Biochemist: What is the starting design, and how does it sit? The target is an SMP-30/gluconolactonase/LRE family protein from Alphaproteobacteria: MAAYSRDCMIQRDMANPHVIAVRCVAPVGALLGEGPIWDPRIDRLIFVDIKGGKIFVHDPETETTEAIAAPWMVSALGLRRRGGYVCASKEGFGRLSIENGAVILDPIVNPEANIPRNRFNDGKVDLAGGFWAGTMDDADVGAAAGAWWRLSPSGAAARIDDGFHVTNGPAFDADRGVVYFTDSARRIVFSAECAADGFRDKRVFAEFAESDGYPDGMDIDREGCLWIAFWDGACVRRLSPAGKRLEETPLPVPRPTSIALVGDRAFVTSARIGLSAEQKAAHPLSGGLFELELAAPLSAEPKYFEG

The design is a 77-residue minibinder: MSVLERIKEFLSDGSLENLEEIKEMLEKMGLSPEEIYDILDELMDYAEEVMAENPPDDPRYLSAEKAVRQYNFNFRF

Computed backbone of the complex, before any changes:
């Protein structure tokens, strides 16, 4: 009896994914839903609407979602060890908490205060207790005016890369010591070695065609595979550490924006900004939060900002 | 200058500056971000109607096409 017949069947089916179901769990209609993080201290998924000026707090047990005003274009959040969150916003890097149904923002530093057209976009806590966030020209994504910044636990901000159009990611693979980060407008995902002050040896990890859409936000699973939401690709794709496409999950909206893995689930944010009336009618859940049910738990351990 | 006059200027040249000014004027009128972006999206739908109603070498088609491309490229991330 051939010992390899099951391997052949598994490897033949690229559409045999870990994802077993997809549904909208919060039809919030975000203009630009982004930055999903799981907060295990309160069992809530937190995400932002950058252009709508809101933070959403989603309870997956009750499937209820609270919308809270955050009029600073908050674009990324990270868990803070000492409570609350670290964030990136139009005000730069800051500390953020939600108290009595209100968002409280305590600015730390704005490394691009002198570039009024730029805003922050995506960000994530790194492996050394710092927080990465990237900037972009908010009026002209064709300008390579975006940079990656790292906020140290001490509150100092340092530029770690530049020349980006639309910064997305990062995702950190603790076991391999690798960081992934994206220029969405160029459809390029980079990889590099993690270092305490940023990274070493940046290289192209994956390039995508126009037909794929734009690689947007991402998360890493416990197997070291990268999950990427594709703006105008209407899907999430899972890639191996070698850049091989392992899985593709269609979504019922054209503009998935980011993903957070949470145990045996994943949450995918989306956007409705810039869709035509025809597209909005065909995709009425645009700007919603989607839950992907996974066949097995895949999330990695949470990381905390140490400042 | 009125919001209507700014819209006419934007459709005539597709400039990012005119689009940002329309956005700012709508903000000053007290509209929510959702209302503002819905109006901007409807403006793009109108620009596409202009394209459908005119031959591709018509100046109105060319200006509308530029406006739609600039909006779609710059206001989607």
């Amino acid at each position: 009896m051939a010992a390899y017949s099951r391997d052949c069947m598994i490897q033949r089916d690229m559409a045999n994914p870990h994802v077993i179901a997809v549904r909208c769990v919060a039809p919030v209609g975000a203009l630009l839903g982004e930055g999903p993080i799981w907060d295990p201290r309160i069992d809530r998924l937190i995400f932002v609407d950058i252009k709508g000026g809101k933070i959403f707090v989603h309870d997956p047990e009750t499937e209820t979602t609270e919308a809270i005003a955050a009029p600073w274009m908050v674009s990324a959040l990270g868990l803070r060890r000492r409570g609350g969150y670290v964030c990136a916003s139009k005000e730069g890097f800051g500390r953020l908490s939600i108290e009595n149904g209100a968002v409280i923002l305590d600015p730390i530093v704005n490394p691009e205060a002198n570039i009024p057209r730029n805003r922050f976009n995506d960000g994530k806590v790194d492996l050394a207790g710092g927080f990465w966030a990237g900037t972009m020209d908010d009026a002209d994504v064709g300008a390579a005016a975006g940079a990656w910044w790292r906020l140290s636990p001490s509150g100092a901000a340092a530029r770690i890369d530049d020349g980006f159009h639309v910064t997305n990611g990062p995702a950190f693979d603790a076991d391999r010591g690798v960081v992934y980060f994206t220029d969405s407008a160029r459809r390029i995902v980079f990889s590099a070695e993690c270092a305490a002050d940023g990274f070493r040896d940046k290289r192209v990890f994956a390039e995508f065609a126009e037909s794929d859409g734009y690689p947007d936000g991402m998360d890493i699973d416990r197997e070291g595979c990268l999950w990427i939401a594709f703006w105008d690709g209407a899907c999430v794709r899972r890639l191996s550490p070698a850049g091989k496409r392992l899985e593709e999950t269609p979504l019922p909206v054209p503009r998935p924006t980011s993903i957070a893995l949470v145990g045996d689930r994943a949450f995918v944010t989306s956007a409705r900004i810039g869709l035509s009336a025809e597209q909005k009618a065909a995709h009425p859940l645009s700007g919603g939060l989607f839950e992907l049910e996974l066949a097995a738990p895949l999330s990695a351990e949470p990381k905390y900002f140490e400042g | 200058m009125s919001v209507l006059e700014r819209i006419k200027e934007f459709l005539s040249d597709g400039s990012l500056e005119n689009l940002e000014e329309i956005k700012e004027m709508l903000e000053k009128m007290g509209l929510s971000p959702e209302e503002i972006y819905d109006i901007l999206d409807e403006l793009m739908d109108y620009a596409e109607e202009v394209m459908a109603e005119n031959p591709p070498d018509d100046p109105r088609y060319l200006s509308a096409e530029k406006a739609v491309r600039q909006y779609n490229f710059n206001f989607r991330f």

Structural biologist: Every structure and outcome here is computed, and none is measured. On binder helix 3, Glu34, Asp38 and Asp41 form salt bridges with the target, and Tyr37 lies against it. Helix 4 touches target loops, while the tail, Arg76 and Phe77, rests on the target's Tyr214 and Trp231.

Biochemist: Does mutating the binder's tyrosine 37 to methionine and phenylalanine 73 to serine weaken or strengthen its grip?

Structural biologist: It greatly weakens the predicted grip, leaving no reliable placement. Tyr37 lies against the target's Leu31, Lys51 and Ile273, and Phe73, on helix 4, against its Val141 and Gly142. Losing either ring could be responsible.

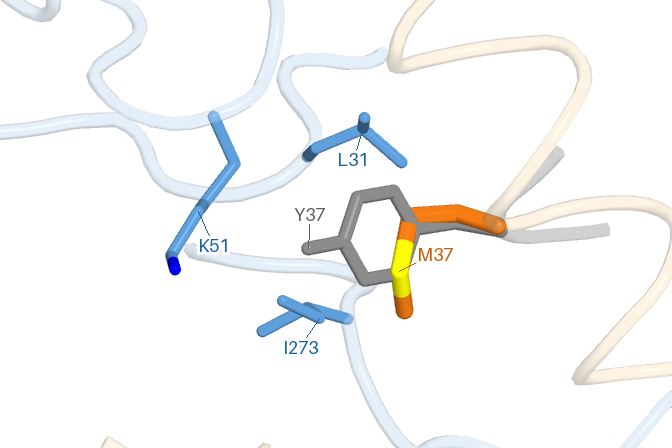
Tyrosine 37 to methionine, with the old side chain gray, the new one orange, and target Leu31, Lys51 and Ile273 blue. These views use one predicted model apiece and draw its polar contacts as dashes; only those that persist from model to model count as bonds in the text.

Biochemist: Is binding gained or reduced with tyrosine 37 to aspartate and aspartate 38 to glutamine?

Structural biologist: Sharply reduced, in the prediction, and the binder's position becomes uncertain. A charge replaces the ring beside nonpolar target side chains, and Asp38 gives up the charge that pairs with target Arg272 and Lys280. Both may hurt.

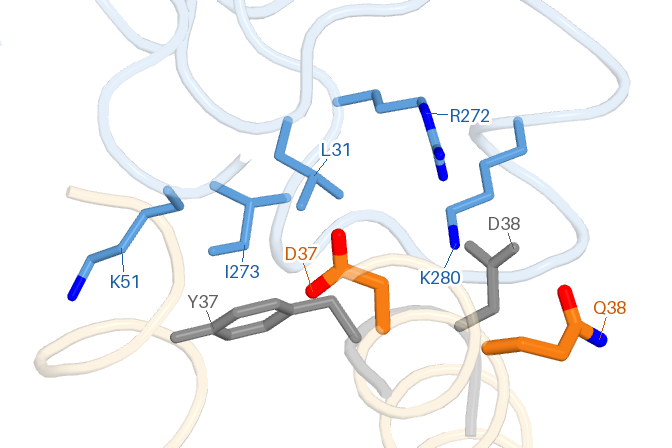
Tyrosine 37 to aspartate and aspartate 38 to glutamine, overlaid on the earlier pose, with target Leu31, Arg272 and Lys280.

Biochemist: What happens with tyrosine 37 to aspartate and phenylalanine 77 to arginine?

Structural biologist: Predicted binding gets much weaker, with no convincing fit. Phe77 normally nestles among the target's Val166, Ser184, Tyr214 and Trp231, so this step puts charges at separate aromatic contact sites. The starting design stays.

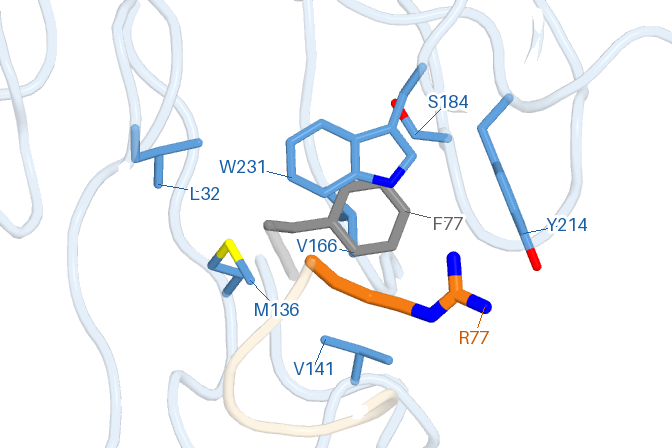
Phenylalanine 77 to arginine, overlaid on the earlier pose, with target Val166, Tyr214 and Trp231.

Biochemist: Tell me if phenylalanine 75 to valine compromises binding.

Structural biologist: It doesn't; modelled binding is far stronger. On helix 4, phenylalanine only grazes target Ile273, whereas valine settles against Ile273 and Gly274. The compact side chain probably fits that loop better. This becomes the best design so far.

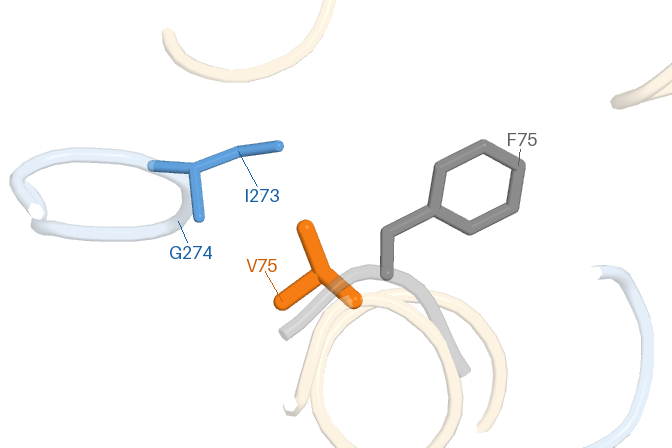
Phenylalanine 75 to valine, with target Ile273 and Gly274.

Biochemist: Could aspartate 41 to asparagine give that design a tighter hold?

Structural biologist: No, a looser hold is predicted. Asp41 hydrogen-bonds to the target's Gly274 backbone and pairs with its Lys280. Asparagine, similar in size but neutral, merely brushes them, and binder Asp38 loses its bridge to Arg272. The charge seems to matter.

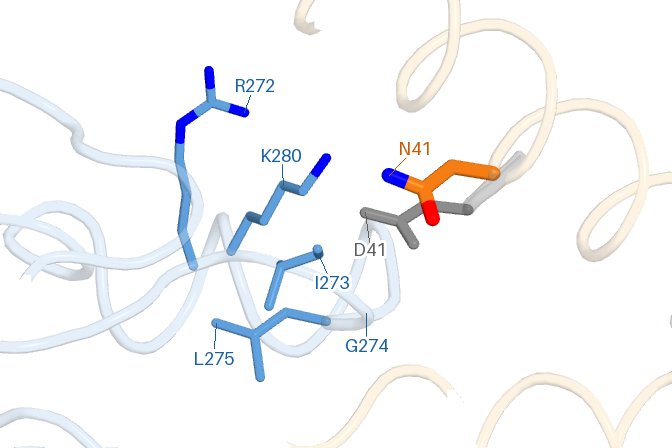
Aspartate 41 to asparagine, with target Arg272, Gly274 and Lys280.

Biochemist: How would binding shift with glutamate 17 to aspartate?

Structural biologist: It is expected to stay about the same. This loop position, previously without a steady partner, gains a salt bridge to target Arg117, but binder Asn74 and Val75 lose some packing, perhaps offsetting it. The mutation is not kept.

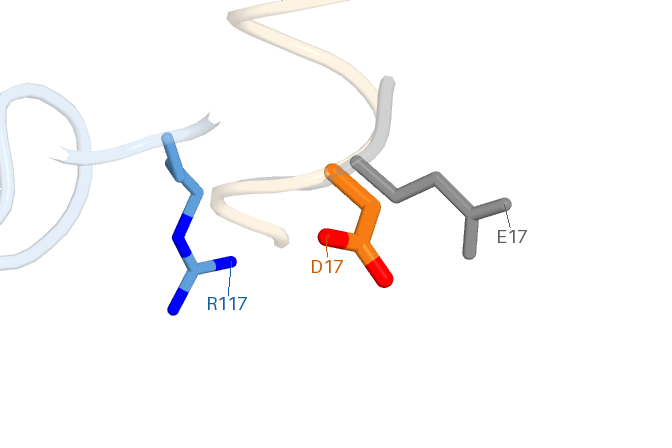
Glutamate 17 to aspartate, with target Arg117.

Biochemist: Do tyrosine 37 to glutamate and phenylalanine 77 to arginine weaken or strengthen the grip?

Structural biologist: They weaken it severely in the model, and no dependable pose emerges. Glutamate reaches farther than aspartate, but charges again replace rings that lie on largely nonpolar surfaces.

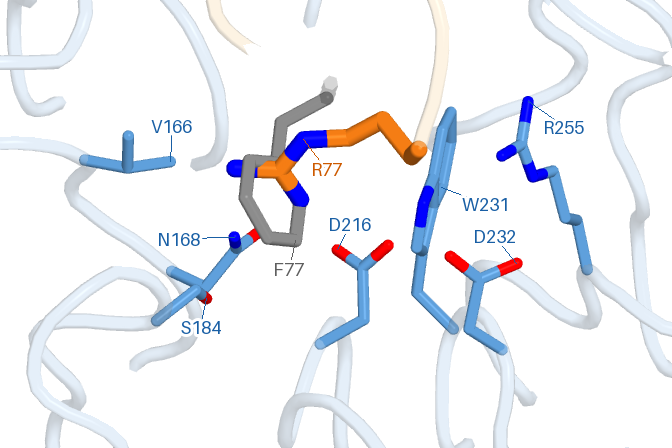
Phenylalanine 77 to arginine, overlaid on the earlier pose, with target Val166, Asp216 and Trp231.

Biochemist: Is binding gained or reduced with phenylalanine 77 to arginine alone?

Structural biologist: Predicted binding is greatly reduced. Arginine keeps the backbone hydrogen bond to target Arg119 and still touches Val166, but loses Ser184, Tyr214 and Trp231. That pocket apparently prefers a nonpolar ring.

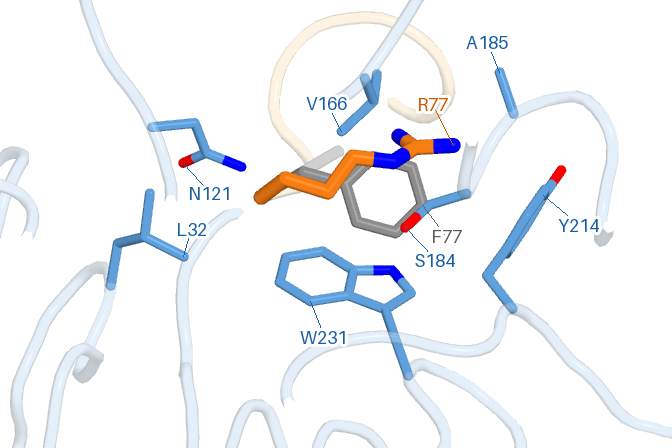
Phenylalanine 77 to arginine, with target Val166, Ser184, Tyr214 and Trp231.

Biochemist: What happens with valine 75 to isoleucine and phenylalanine 77 to leucine?

Structural biologist: Computed binding gets weaker. Isoleucine retains target Ile273 but not Gly274. Leucine occupies the Phe77 pocket, adding contact with target Asp216, but loses the hydrogen bond to Arg119. Staying hydrophobic seems insufficient, though the mutations' effects can't be separated.

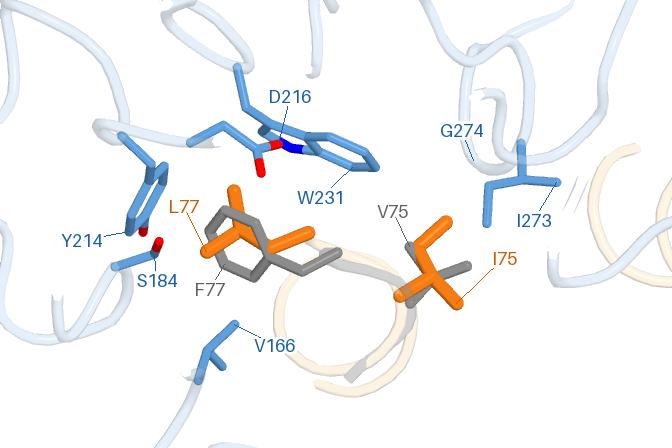
Valine 75 to isoleucine and phenylalanine 77 to leucine, with target Tyr214, Trp231 and Ile273.

Biochemist: Tell me if valine 75 to tyrosine with phenylalanine 77 to arginine compromises binding.

Structural biologist: Yes, predicted binding suffers. Tyr75 keeps contact with target Ile273 and makes a backbone hydrogen bond to Arg255, while Arg77 leaves the pocket. The loss is smaller than with arginine alone, so tyrosine may partly compensate in this altered pose.

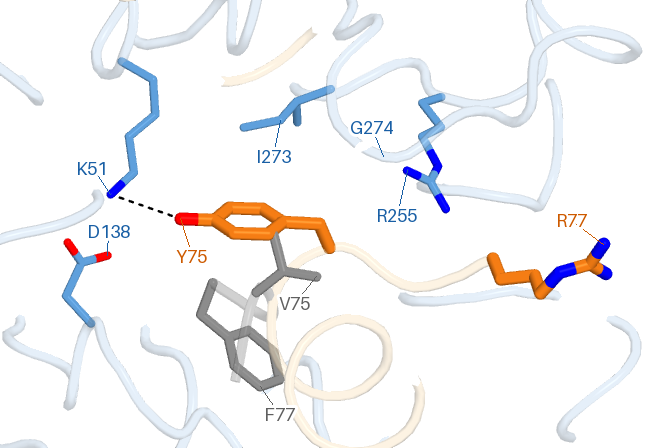
Valine 75 to tyrosine and phenylalanine 77 to arginine, with the old binder overlaid on the new pose, near target Arg255 and Ile273.

Biochemist: Could tyrosine 71 to tryptophan and phenylalanine 77 to tyrosine tighten the hold?

Structural biologist: No, the modelled hold is far looser. Trp71, on helix 4, meets target Gly274 more fully, but Tyr77 loses the target's Arg119 and Tyr214, and binder Arg76 loses its hydrogen bond to Tyr214. The added hydroxyl may unsettle the tail, although tryptophan could contribute.

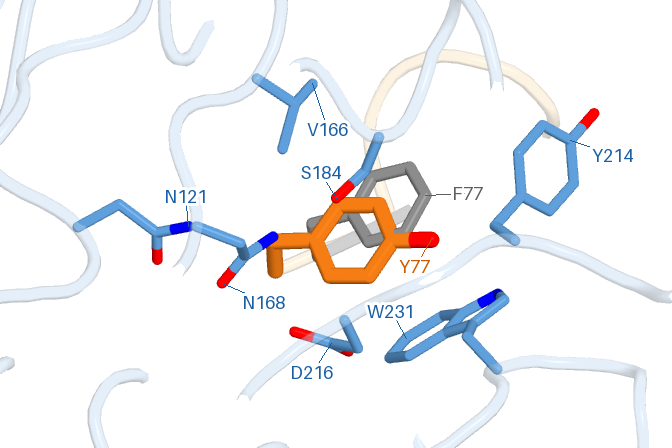
Phenylalanine 77 to tyrosine, with target Tyr214, Asp216 and Trp231.

Biochemist: How would binding shift with isoleucine 7 to leucine and asparagine 74 to histidine?

Structural biologist: It is predicted to strengthen. Position 74, on helix 4, trades the target's Ala139 and Val141 for Asp138, which histidine touches and hydrogen-bonds through the target backbone. Neighbouring Phe73 gains a backbone-to-backbone hydrogen bond with Val141. Position 7, on helix 1, has no lasting target contact either way, but can't be excluded. Both mutations join the best design so far.

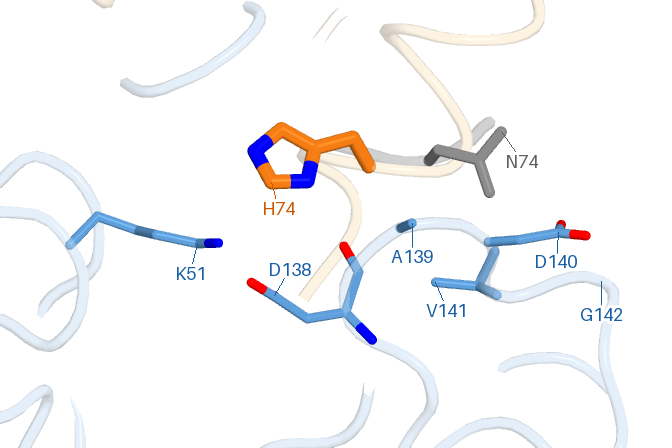
Asparagine 74 to histidine, with target Asp138, Ala139 and Val141.

Biochemist: Does aspartate 38 to asparagine weaken or strengthen the grip?

Structural biologist: It weakens the computed grip. Salt bridges to target Arg272 and Lys280 give way to a hydrogen bond with Arg272, suggesting that this basic patch wants a negative charge.

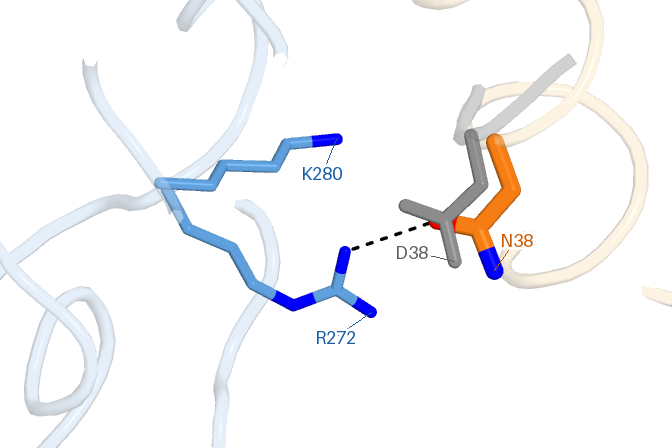
Aspartate 38 to asparagine, with target Arg272 and Lys280.

Biochemist: Is binding gained or reduced with valine 75 to glutamine?

Structural biologist: Much reduced, by prediction. Glutamine still touches target Ile273, but a polar amide probably suits that hydrocarbon poorly. Nearby, binder Phe73 loses contact with target Asp140, and Arg76 with target Trp231.

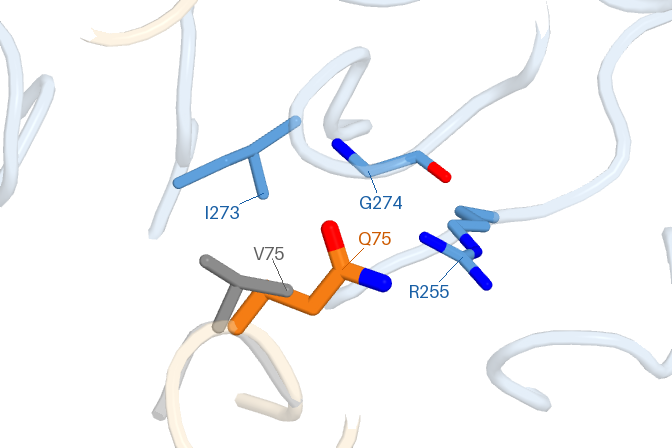
Valine 75 to glutamine, with target Arg255, Ile273 and Gly274.

Biochemist: What happens with aspartate 41 to leucine?

Structural biologist: Expected binding falls steeply, and the binder has no trustworthy placement. Leucine's side chain can neither hydrogen-bond to target Gly274 nor pair with Lys280. Together with the asparagine step, this points to a need for the carboxylate.

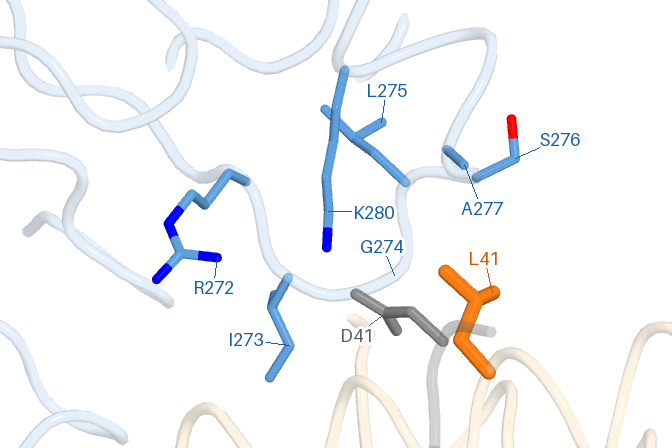
Aspartate 41 to leucine, with target Gly274 and Lys280.

Biochemist: Tell me if glutamate 34 to phenylalanine compromises binding.

Structural biologist: Yes, badly, according to the model. Glu34 sits near the target's like-charged Asp49, but also touches Leu31 and bridges to Lys54. Phenylalanine instead lies against target Lys51 through Gly53, Trp72 and Met73. Helix 3 rearranges its contacts, with Asp41 losing target Gly274, so glutamate may help hold it in register.

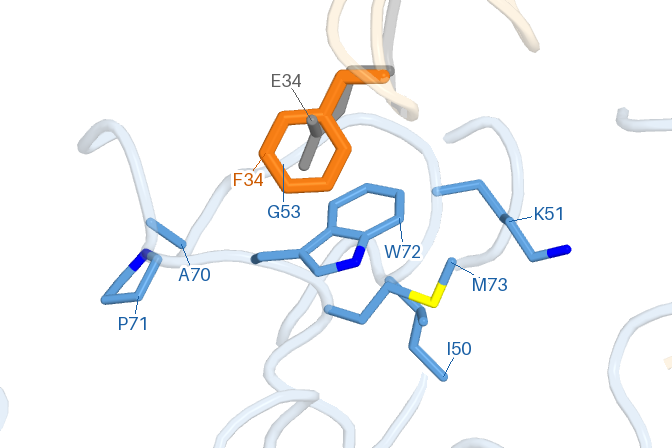
Glutamate 34 to phenylalanine, with the old binder overlaid on the new pose, near target Lys51, Trp72 and Met73.

Biochemist: Could alanine 67 to leucine and asparagine 72 to glutamine give a tighter hold?

Structural biologist: Yes, a tighter hold is predicted, and both are kept. Neither helix 4 position steadily touches the target before or after, so contacts don't explain it. A more stable helix is one possibility.

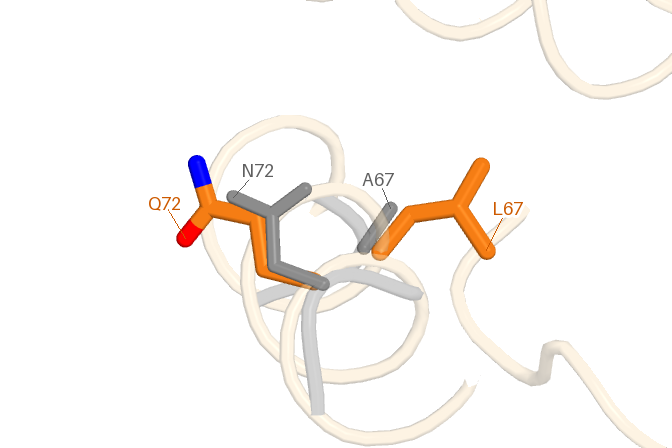
Alanine 67 to leucine and asparagine 72 to glutamine, with no target residue near enough to show.

Biochemist: Which design is best overall?

Structural biologist: The one carrying Leu7, Leu67, Gln72, His74 and Val75, predicted to bind far better than the start: MSVLERLKEFLSDGSLENLEEIKEMLEKMGLSPEEIYDILDELMDYAEEVMAENPPDDPRYLSAEKLVRQYQFHVRF

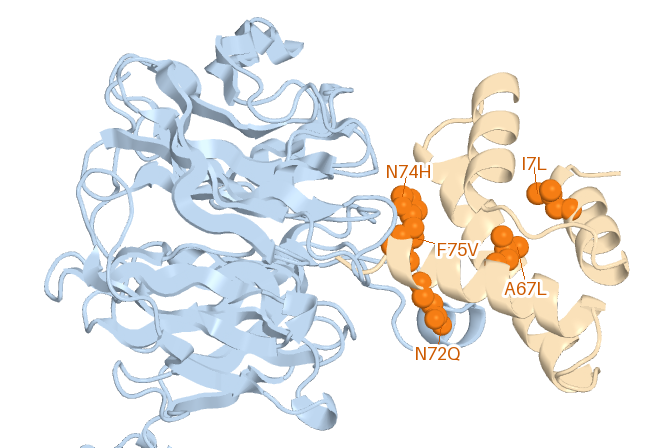
The final complex, with the target pale blue, the binder pale orange and the mutated side chains as orange spheres.

Biochemist: So what does this target want from a binder?

Structural biologist: The predictions favor an acidic face on helix 3: Glu34 for target Lys54, Asp38 for Arg272 and Lys280, and Asp41 for Lys280 and the Gly274 backbone. They also favor compact, nonpolar Val75 against target Ile273, and Phe77 in the pocket lined by target Tyr214 and Trp231, with binder Arg76 alongside. The binder's Tyr37, Phe73 and His74 look worth keeping, though their evidence comes only from paired mutations. The predictions argue against neutralizing those acids, placing phenylalanine or glutamine at 75, or replacing the ring at 77, particularly with arginine.